Engineer: The site on this YajQ family cyclic di-GMP-binding protein mixes acidic side chains with basic ones and exposed hydrophobic patches. How can an antibody Fv cover the greasy parts without leaving charges buried and unpaired?

Target: MDMPSFDVVSELDKHEVTNAVENAVKELDRRYDLKGKGSFEFKEKELTVNLTAEAEFQLEAMIDILKLALVKRKIDVQCLEVKDAFASGKVMKQEATLKEGIDKELAKKIVAHIK

Starting Fv, numbered sequentially along each chain: VH: QVQLVQSGAEVKKPGSSVKVSCKASGGDIGFHALSWVRQAPGQGLEWMGWIILSSGNTNYAQKFQGRVIITADESSNTAYMELNSLKSEDTAVYYCAKLASPSSSSSKKSTGRGLDIWGQGTMVTVSS VL: DIVLTQTPLSLPVSLGDQASISCRSSQSLFSGYGFTYLHWYLQKPGQSPKLLIYKISNRASGVPDRFSGSGSGTDFTLKISRVEAEDLGVYFCSQTTTSQTTTFGAGTKLELK

The predicted pose of the binder on its target:
């Protein structure tokens, strides 16, 4: 068996991720009628989005915005790992990371085919 | 585990004001939104506004703008709703309710913006 | 303001019946960047309201699977597959926008025939 179908599933297109995050930022800015307290910061090398808001419910709304933007770019939201929110001074913060690939599952399939 | 306990029933005359308290126990709600919702006898639910306890930021329903003041004391984990210039139609049960907070996205339920924990209610009767 | 219209206002049932309650919004509840914040509550006599369904179709903790929610846009439905005595009371739909304006429907009383 050739591996190209699993390579597509196991790798994220960093350009598409960047586009999704940029669209999420635009949506937040356009719908900025919550007391002006939310922001996204994308760390491309780490595929990590840092969220800042005033309250936990705002972070939940921002995660929903991010998930929708990812879906619109055909990025599987199951690869998004969201860590628990935490307080930092007067704001709430949250970290969401896109996980690439499952090389372990591909290795299992290669071993099964050697039989 | 968070519980909301409200102050006791009140009887008020028209033109006066009332201040209802809502104390949270079993957890810190500083970064949560706490809403006030009222229900006149035999009627439906009517949202009045919310507060974020840590910041003091509020959002009021248009109907109550100018008559309602929602405040908080973060150190005592308590919110307050004050309604001024009372009329007989303000006779109602007043509830505080906590807006659900997110938990971990992978293994714990997120309830969205639903009001997941409610106080027991405070009856306010406005009569001459 | 967004108006939520519930139908019916009164729903007499026998125990074991299926029940269906409608909530219609005067405007689409699509936020443009998030999920629809349409929720359902049950208020039993003498009690505070209790969250049943959040974000259209998600059951709150402890809510039995005979409760289901569905819908999109302006039309939303709560279904009870087999009504039990503990399900009797008044059902409210609600919505919250990102501007944090919250509204409730007028309620639907689920009661025995």
């Amino acid at each position: 068996m050739d591996m190209p179908s699993f390579d597509v599933v196991s790798e994220l297109d960093k350009h598409e991720v960047t586009n999704a995050v940029e669209n999420a930022v635009k949506e937040l800015d356009r719908r900025y009628d919550l007391k002006g307290k939310g922001s996204f910061e994308f760390k491309e090398k780490e595929l990590t989005v840092n969220l800042t808001a005033e309250a936990e419910f705002q972070l939940e709304a921002m995660i929903d915005i991010l998930k929708l933007a990812l879906v619109k770019r055909k990025i599987d939201v199951q690869c998004l790992e969201v860590k628990d929110a935490f307080a930092s001074g007067k704001v709430m913060k949250q970290e969401a990371t896109l996980k690439e690939g499952i090389d372990k599952e591909l290795a299992k399939k290669i071993v099964a085919h050697i039989k | 585990q968070v519980q909301l306990v409200q102050s006791g029933a009140e009887v008020k005359k028209p033109g006066s004001s009332v201040k209802v308290s809502c104390k949270a126990s079993g957890g810190d709600i500083g970064f949560h939104a706490l809403s006030w919702v009222r229900q006149a006898p035999g009627q439906g639910l009517e949202w009045m506004g919310w507060i974020i306890l840590s910041s003091g930021n509020t959002n009021y329903a248009q109907k109550f703008q100018g008559r309602v003041i929602i405040t908080a004391d973060e150190s005592s984990n308590t919110a307050y709703m004050e309604l001024n210039s009372l009329k007989s139609e303000d006779t109602a049960v007043y509830y505080c309710a906590k807006l659900a907070s997110p938990s971990s996205s992978s293994s714990k339920k997120s309830t969205g913006r639903g009001l997941d924990i409610w106080g027991q209610g405070t009856m306010v009767t406005v009569s001459s | 303001d967004i108006v939520l219209t519930q139908t019916p206002l009164s729903l007499p049932v026998s125990l074991g019946d299926q029940a269906s309650i409608s909530c219609r919004s005067s405007q689409s509840l699509f936020s443009g960047y998030g999920f629809t914040y349409l929720h359902w509550y049950l208020q039993k006599p003498g009690q505070s309201p209790k969250l049943l369904i959040y974000k259209i179709s998600n059951r709150a903790s402890g809510v039995p699977d005979r409760f289901s929610g569905s819908g999109s846009g302006t039309d939303f439905t709560l279904k009870i597959s087999r009504v039990e005595a503990e399900d009797l009371g008044v059902y409210f739909c609600s919505q919250t926008t990102t501007s944090q304006t919250t509204t409730f429907g007028a309620g639907t009383k689920l009661e025995l025939k």

Analyst: That depends on where each side chain lands. All structures and binding effects here are computed, not measured, and may be mistaken.

Engineer: Take heavy F31->I and A33->D in CDR-H1. F31 packs against target A87, K90, V91 and M92, its backbone hydrogen-bonding to target E56; A33 touches target F57. Which way does affinity move?

Analyst: Downward, by prediction, and the candidate has no reliable pose. Losing an aromatic ring or putting charge against target F57 could each be responsible.

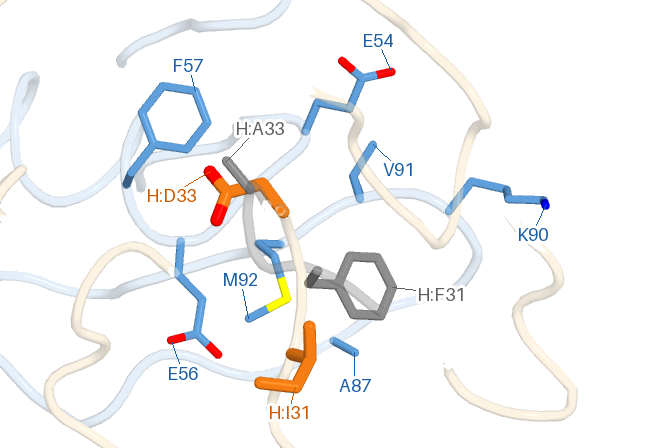
Heavy F31->I and A33->D on the earlier pose near target E56, F57 and M92, with old side chains gray, new ones orange and target residues blue. Here and below, any dashes link polar atoms that lie close in one sampled model; the text goes by what most predictions agree on, which may be fewer bonds.

Engineer: Do light Y37->D and S99->R improve complementarity? Y37 hydrogen-bonds to target D64, and S99 touches target D33.

Analyst: No, predicted binding worsens, and the pose is uncertain. Aspartate may repel target D64, or arginine may crowd CDR-L3.

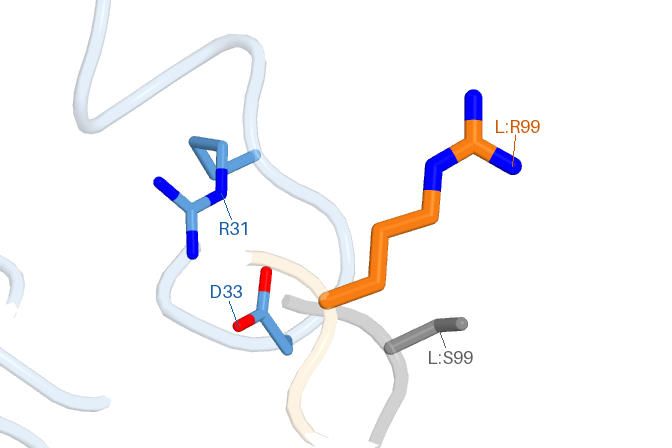
Light S99->R with target R31 and D33.

Engineer: How does light L29->D change binding? This CDR-L1 leucine has no stable target contact.

Analyst: It greatly boosts predicted binding and becomes the template. The aspartate makes no stable contact either, but heavy R113 gains a salt bridge to target E60 and heavy S103 a hydrogen bond to target E56, while heavy P102 leaves E60. The effect seems indirect, with no clear mechanism.

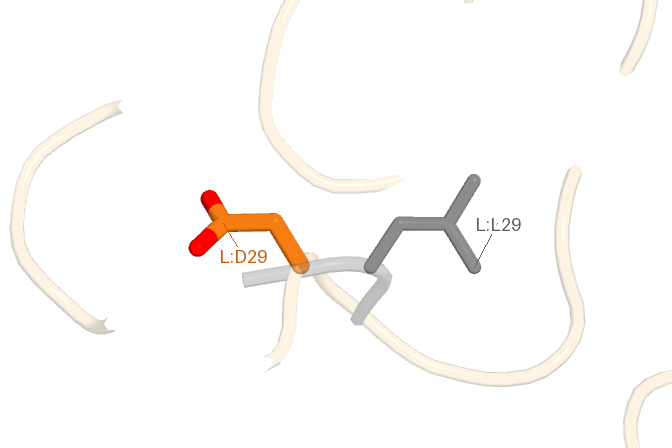
Light L29->D, with the old binder laid onto the new pose and no target residue close enough to draw.

Engineer: Where do heavy S54->W, S101->D and T111->L take affinity? S54 grazes target E54, while S101 and T111 hydrogen-bond to target E56 and E60, respectively.

Analyst: Sharply downward in the prediction, with no dependable pose. Plausibly, aspartate repels the glutamate, leucine forfeits a hydroxyl bond, or tryptophan is too bulky.

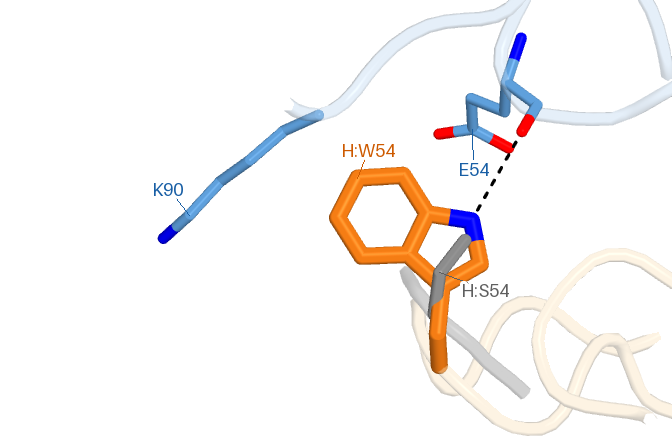
Heavy S54->W with target E54 and K90.

Engineer: Do heavy N57->F and light S99->A improve the fit? N57, in CDR-H2, touches target K37 and hydrogen-bonds to target E54; S99 skims target R31 and D33.

Analyst: Yes, modelled binding improves, and both edits enter the template. The phenylalanine lies against target Y32, D33 and K37, and the alanine against D33. The pose shifts: light T98 hydrogen-bonds to target R31, while heavy S101 and S103 release target E56. Broader packing may outweigh the lost bonds, though neither edit is isolated.

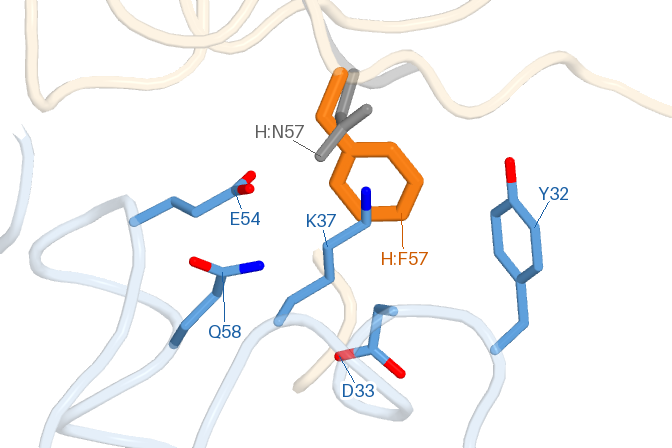
Heavy N57->F with target Y32, D33, K37 and E54.

Engineer: What do heavy S54->H with light Y33->D and F35->R do? S54 brushes target E54, Y33 now lacks a stable contact, and F35 rests on target D64.

Analyst: They leave predicted binding about as is, so the template stays. Histidine reaches target K90, aspartate finds no partner, and arginine forms a salt bridge with target D64. An exposed ion pair may merely compensate for the lost ring.

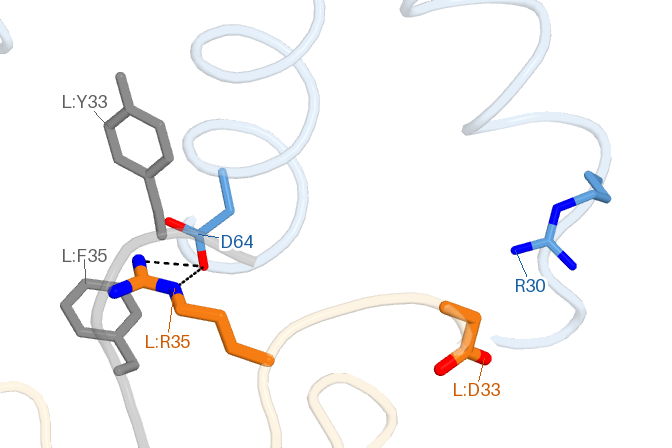
Light Y33->D and F35->R near target R30 and D64, with the old binder laid onto the new pose.

Engineer: Predict the direction for heavy F57->H and S110->R with light Y37->F. Heavy F57 covers target Y32, D33 and K37; S110 grazes target E60, and Y37 target D64.

Analyst: Affinity likely drops steeply. Histidine hydrogen-bonds to target E54 but loses target Y32, as does the heavy T58 backbone. Arginine only skims the target, and neither light F37 nor F35 holds target D64. Weaker aromatic packing is a possible cause.

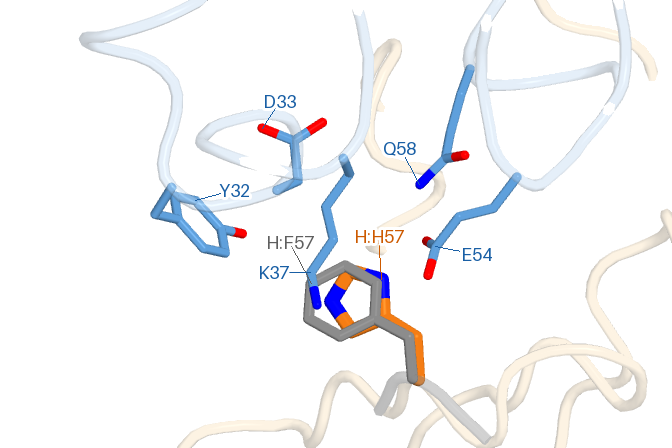
Heavy F57->H with target Y32, D33, K37 and E54.

Engineer: Does heavy S110->K alone improve on that serine's faint contact with target E60?

Analyst: No, computed binding is essentially unchanged, and the template stands. Light Y37 regains its bond to target D64, but the lysine only grazes E60. A nearby opposite charge apparently adds little without pairing.

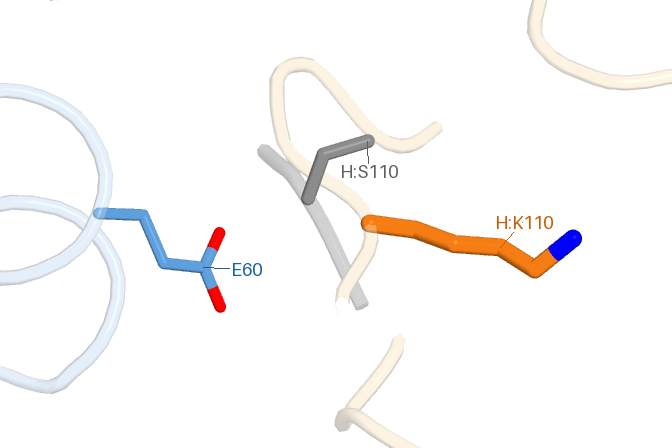
Heavy S110->K with target E60.

Engineer: How does heavy A33->T, at the contact with target F57, affect binding?

Analyst: It severely erodes predicted binding. Threonine still touches that ring, and light Y37 bonds to target D64, but heavy F31 loses its backbone bond to target E56 and heavy H32 its packing there. The branched side chain probably displaces CDR-H1 from a snug fit.

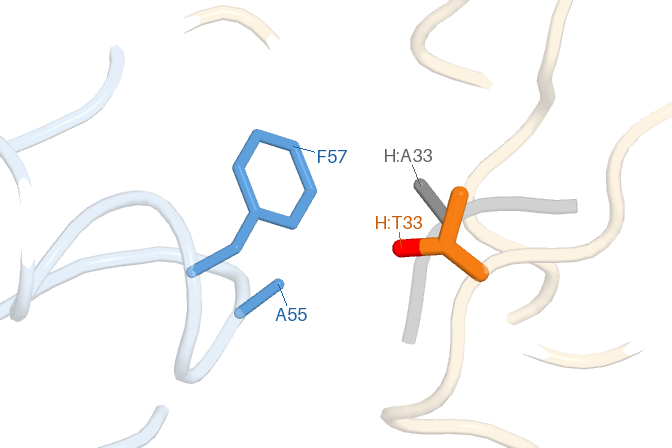
Heavy A33->T with target A55 and F57.

Engineer: Which direction for heavy S110->L with light Y37->Q and T98->R? S110 and Y37 lightly touch target E60 and D64, respectively; T98 hydrogen-bonds to target R31.

Analyst: Strongly downward, the prediction says. Leucine and glutamine make no lasting contact, although heavy S105 gains a bond to target D84. Arginine has a backbone bond to target R31 but brings two positive charges together, a likely penalty.

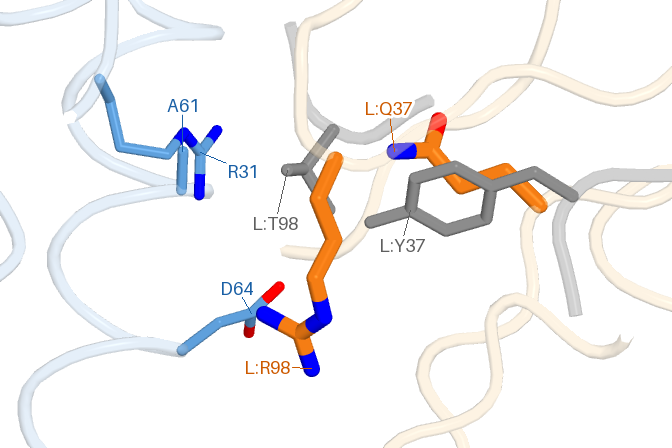
Light T98->R and Y37->Q with target R31, A61 and D64.

Engineer: Do heavy T111->S and light Y33->F fit better? T111 packs on target E60 and bonds to it through the backbone; Y33 has no consistent partner.

Analyst: No, predicted binding is about level, so neither is kept. Serine retains the packing without the bond, while phenylalanine reaches target L68. A small loss and gain may cancel.

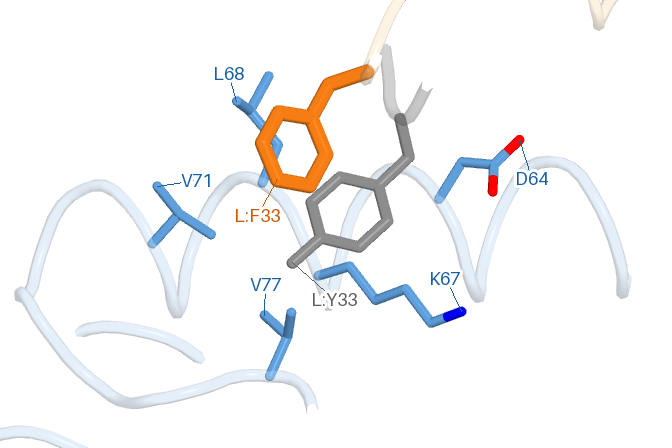
Light Y33->F with target K67, L68, V71 and V77.

Engineer: What about light Y33->F with heavy H32->Q and P102->S? Y33 is still unengaged, H32 leans on target E56, and P102 brushes target E56 and E60.

Analyst: They boost predicted binding, and all three join the template. Glutamine and serine both hydrogen-bond to target E56, while phenylalanine settles against target K67, L68, V71 and V77. Donors suit the carboxylate and a ring suits that largely greasy patch, but the credit cannot be divided.

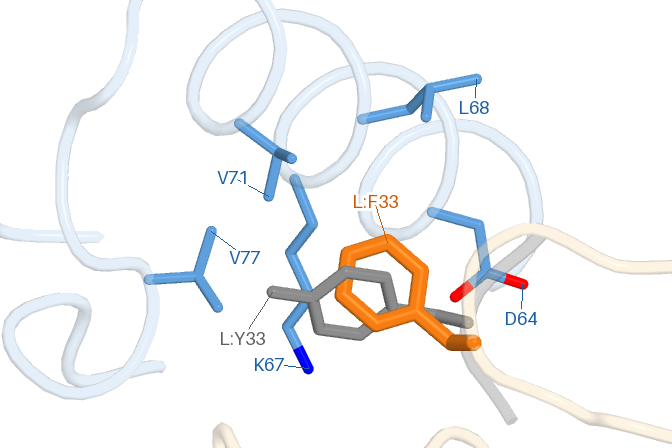
Light Y33->F beside target D64, K67, L68, V71 and V77.

Engineer: Where does affinity go with heavy S55->E, L99->F and S105->F? S55 hydrogen-bonds to target E54, L99 packs against target F57, and S105 skims target D84.

Analyst: It is expected to fall a long way. The new glutamate sits by target E54, neither phenylalanine finds a stable contact, and heavy S102 and T111 lose their bonds to target E56 and E60. Repulsion and excess bulk may both contribute.

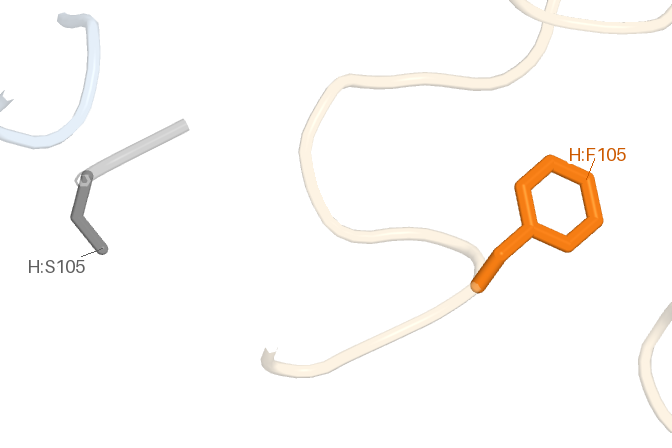
Heavy S105->F, with the old binder laid onto the new pose and no target residue within drawing range.

Engineer: Do heavy I52->V, S54->N and R113->I improve complementarity? I52 touches target E54, A55 and F57; S54 grazes target E54 and K90; R113 packs on target F57 and pairs with target E60.

Analyst: No, modelled binding worsens greatly. The pose shifts, valine retains only target A55, and asparagine loses contact. Isoleucine touches target F57 and A61 but cannot replace the salt bridge. That loss and thinner packing probably both matter.

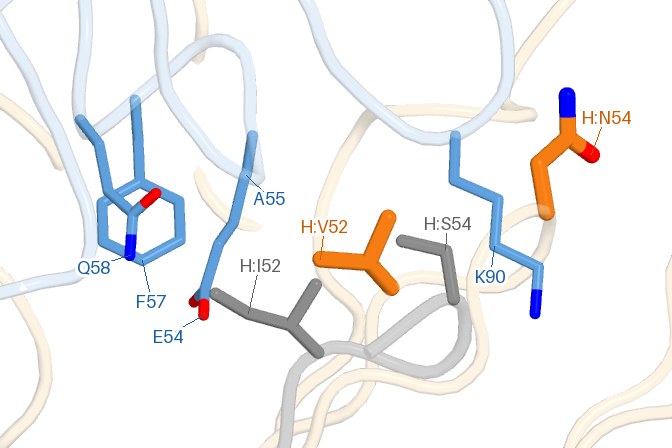
Heavy I52->V and S54->N with target E54, A55, F57 and K90.

Engineer: Which design is best overall?

Analyst: The template carrying heavy H32->Q, N57->F and P102->S with light L29->D, Y33->F and S99->A. Its predicted binding far exceeds the start's, with a confidently modelled interface.

Final Fv: VH: QVQLVQSGAEVKKPGSSVKVSCKASGGDIGFQALSWVRQAPGQGLEWMGWIILSSGFTNYAQKFQGRVIITADESSNTAYMELNSLKSEDTAVYYCAKLASSSSSSSKKSTGRGLDIWGQGTMVTVSS VL: DIVLTQTPLSLPVSLGDQASISCRSSQSDFSGFGFTYLHWYLQKPGQSPKLLIYKISNRASGVPDRFSGSGSGTDFTLKISRVEAEDLGVYFCSQTTTAQTTTFGAGTKLELK

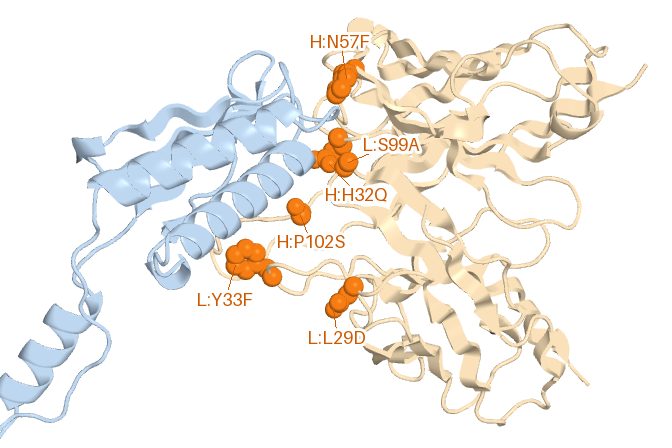
The final complex, target pale blue and binder pale orange, with side chains changed from the start as orange spheres.

Engineer: What does this target want from a binder?

Analyst: The predictions favor enclosing target F57 with heavy W50, I52, L99 and a small alanine at heavy 33. They favor phenylalanines at heavy 31 by target V91 and M92, heavy 57 by target Y32, and light 33 by target L68 and V71.

For the glutamates they favor hydrogen-bond donors: heavy S55 for target E54, heavy Q32 and S102 for target E56, and heavy T111 plus the R113 salt bridge for target E60. Light D29 appears to help indirectly.

They disfavor extra bulk at heavy 33 and, less certainly because those edits come in groups, acids facing target acids, arginine beside target R31, and giving up the salt bridge to E60.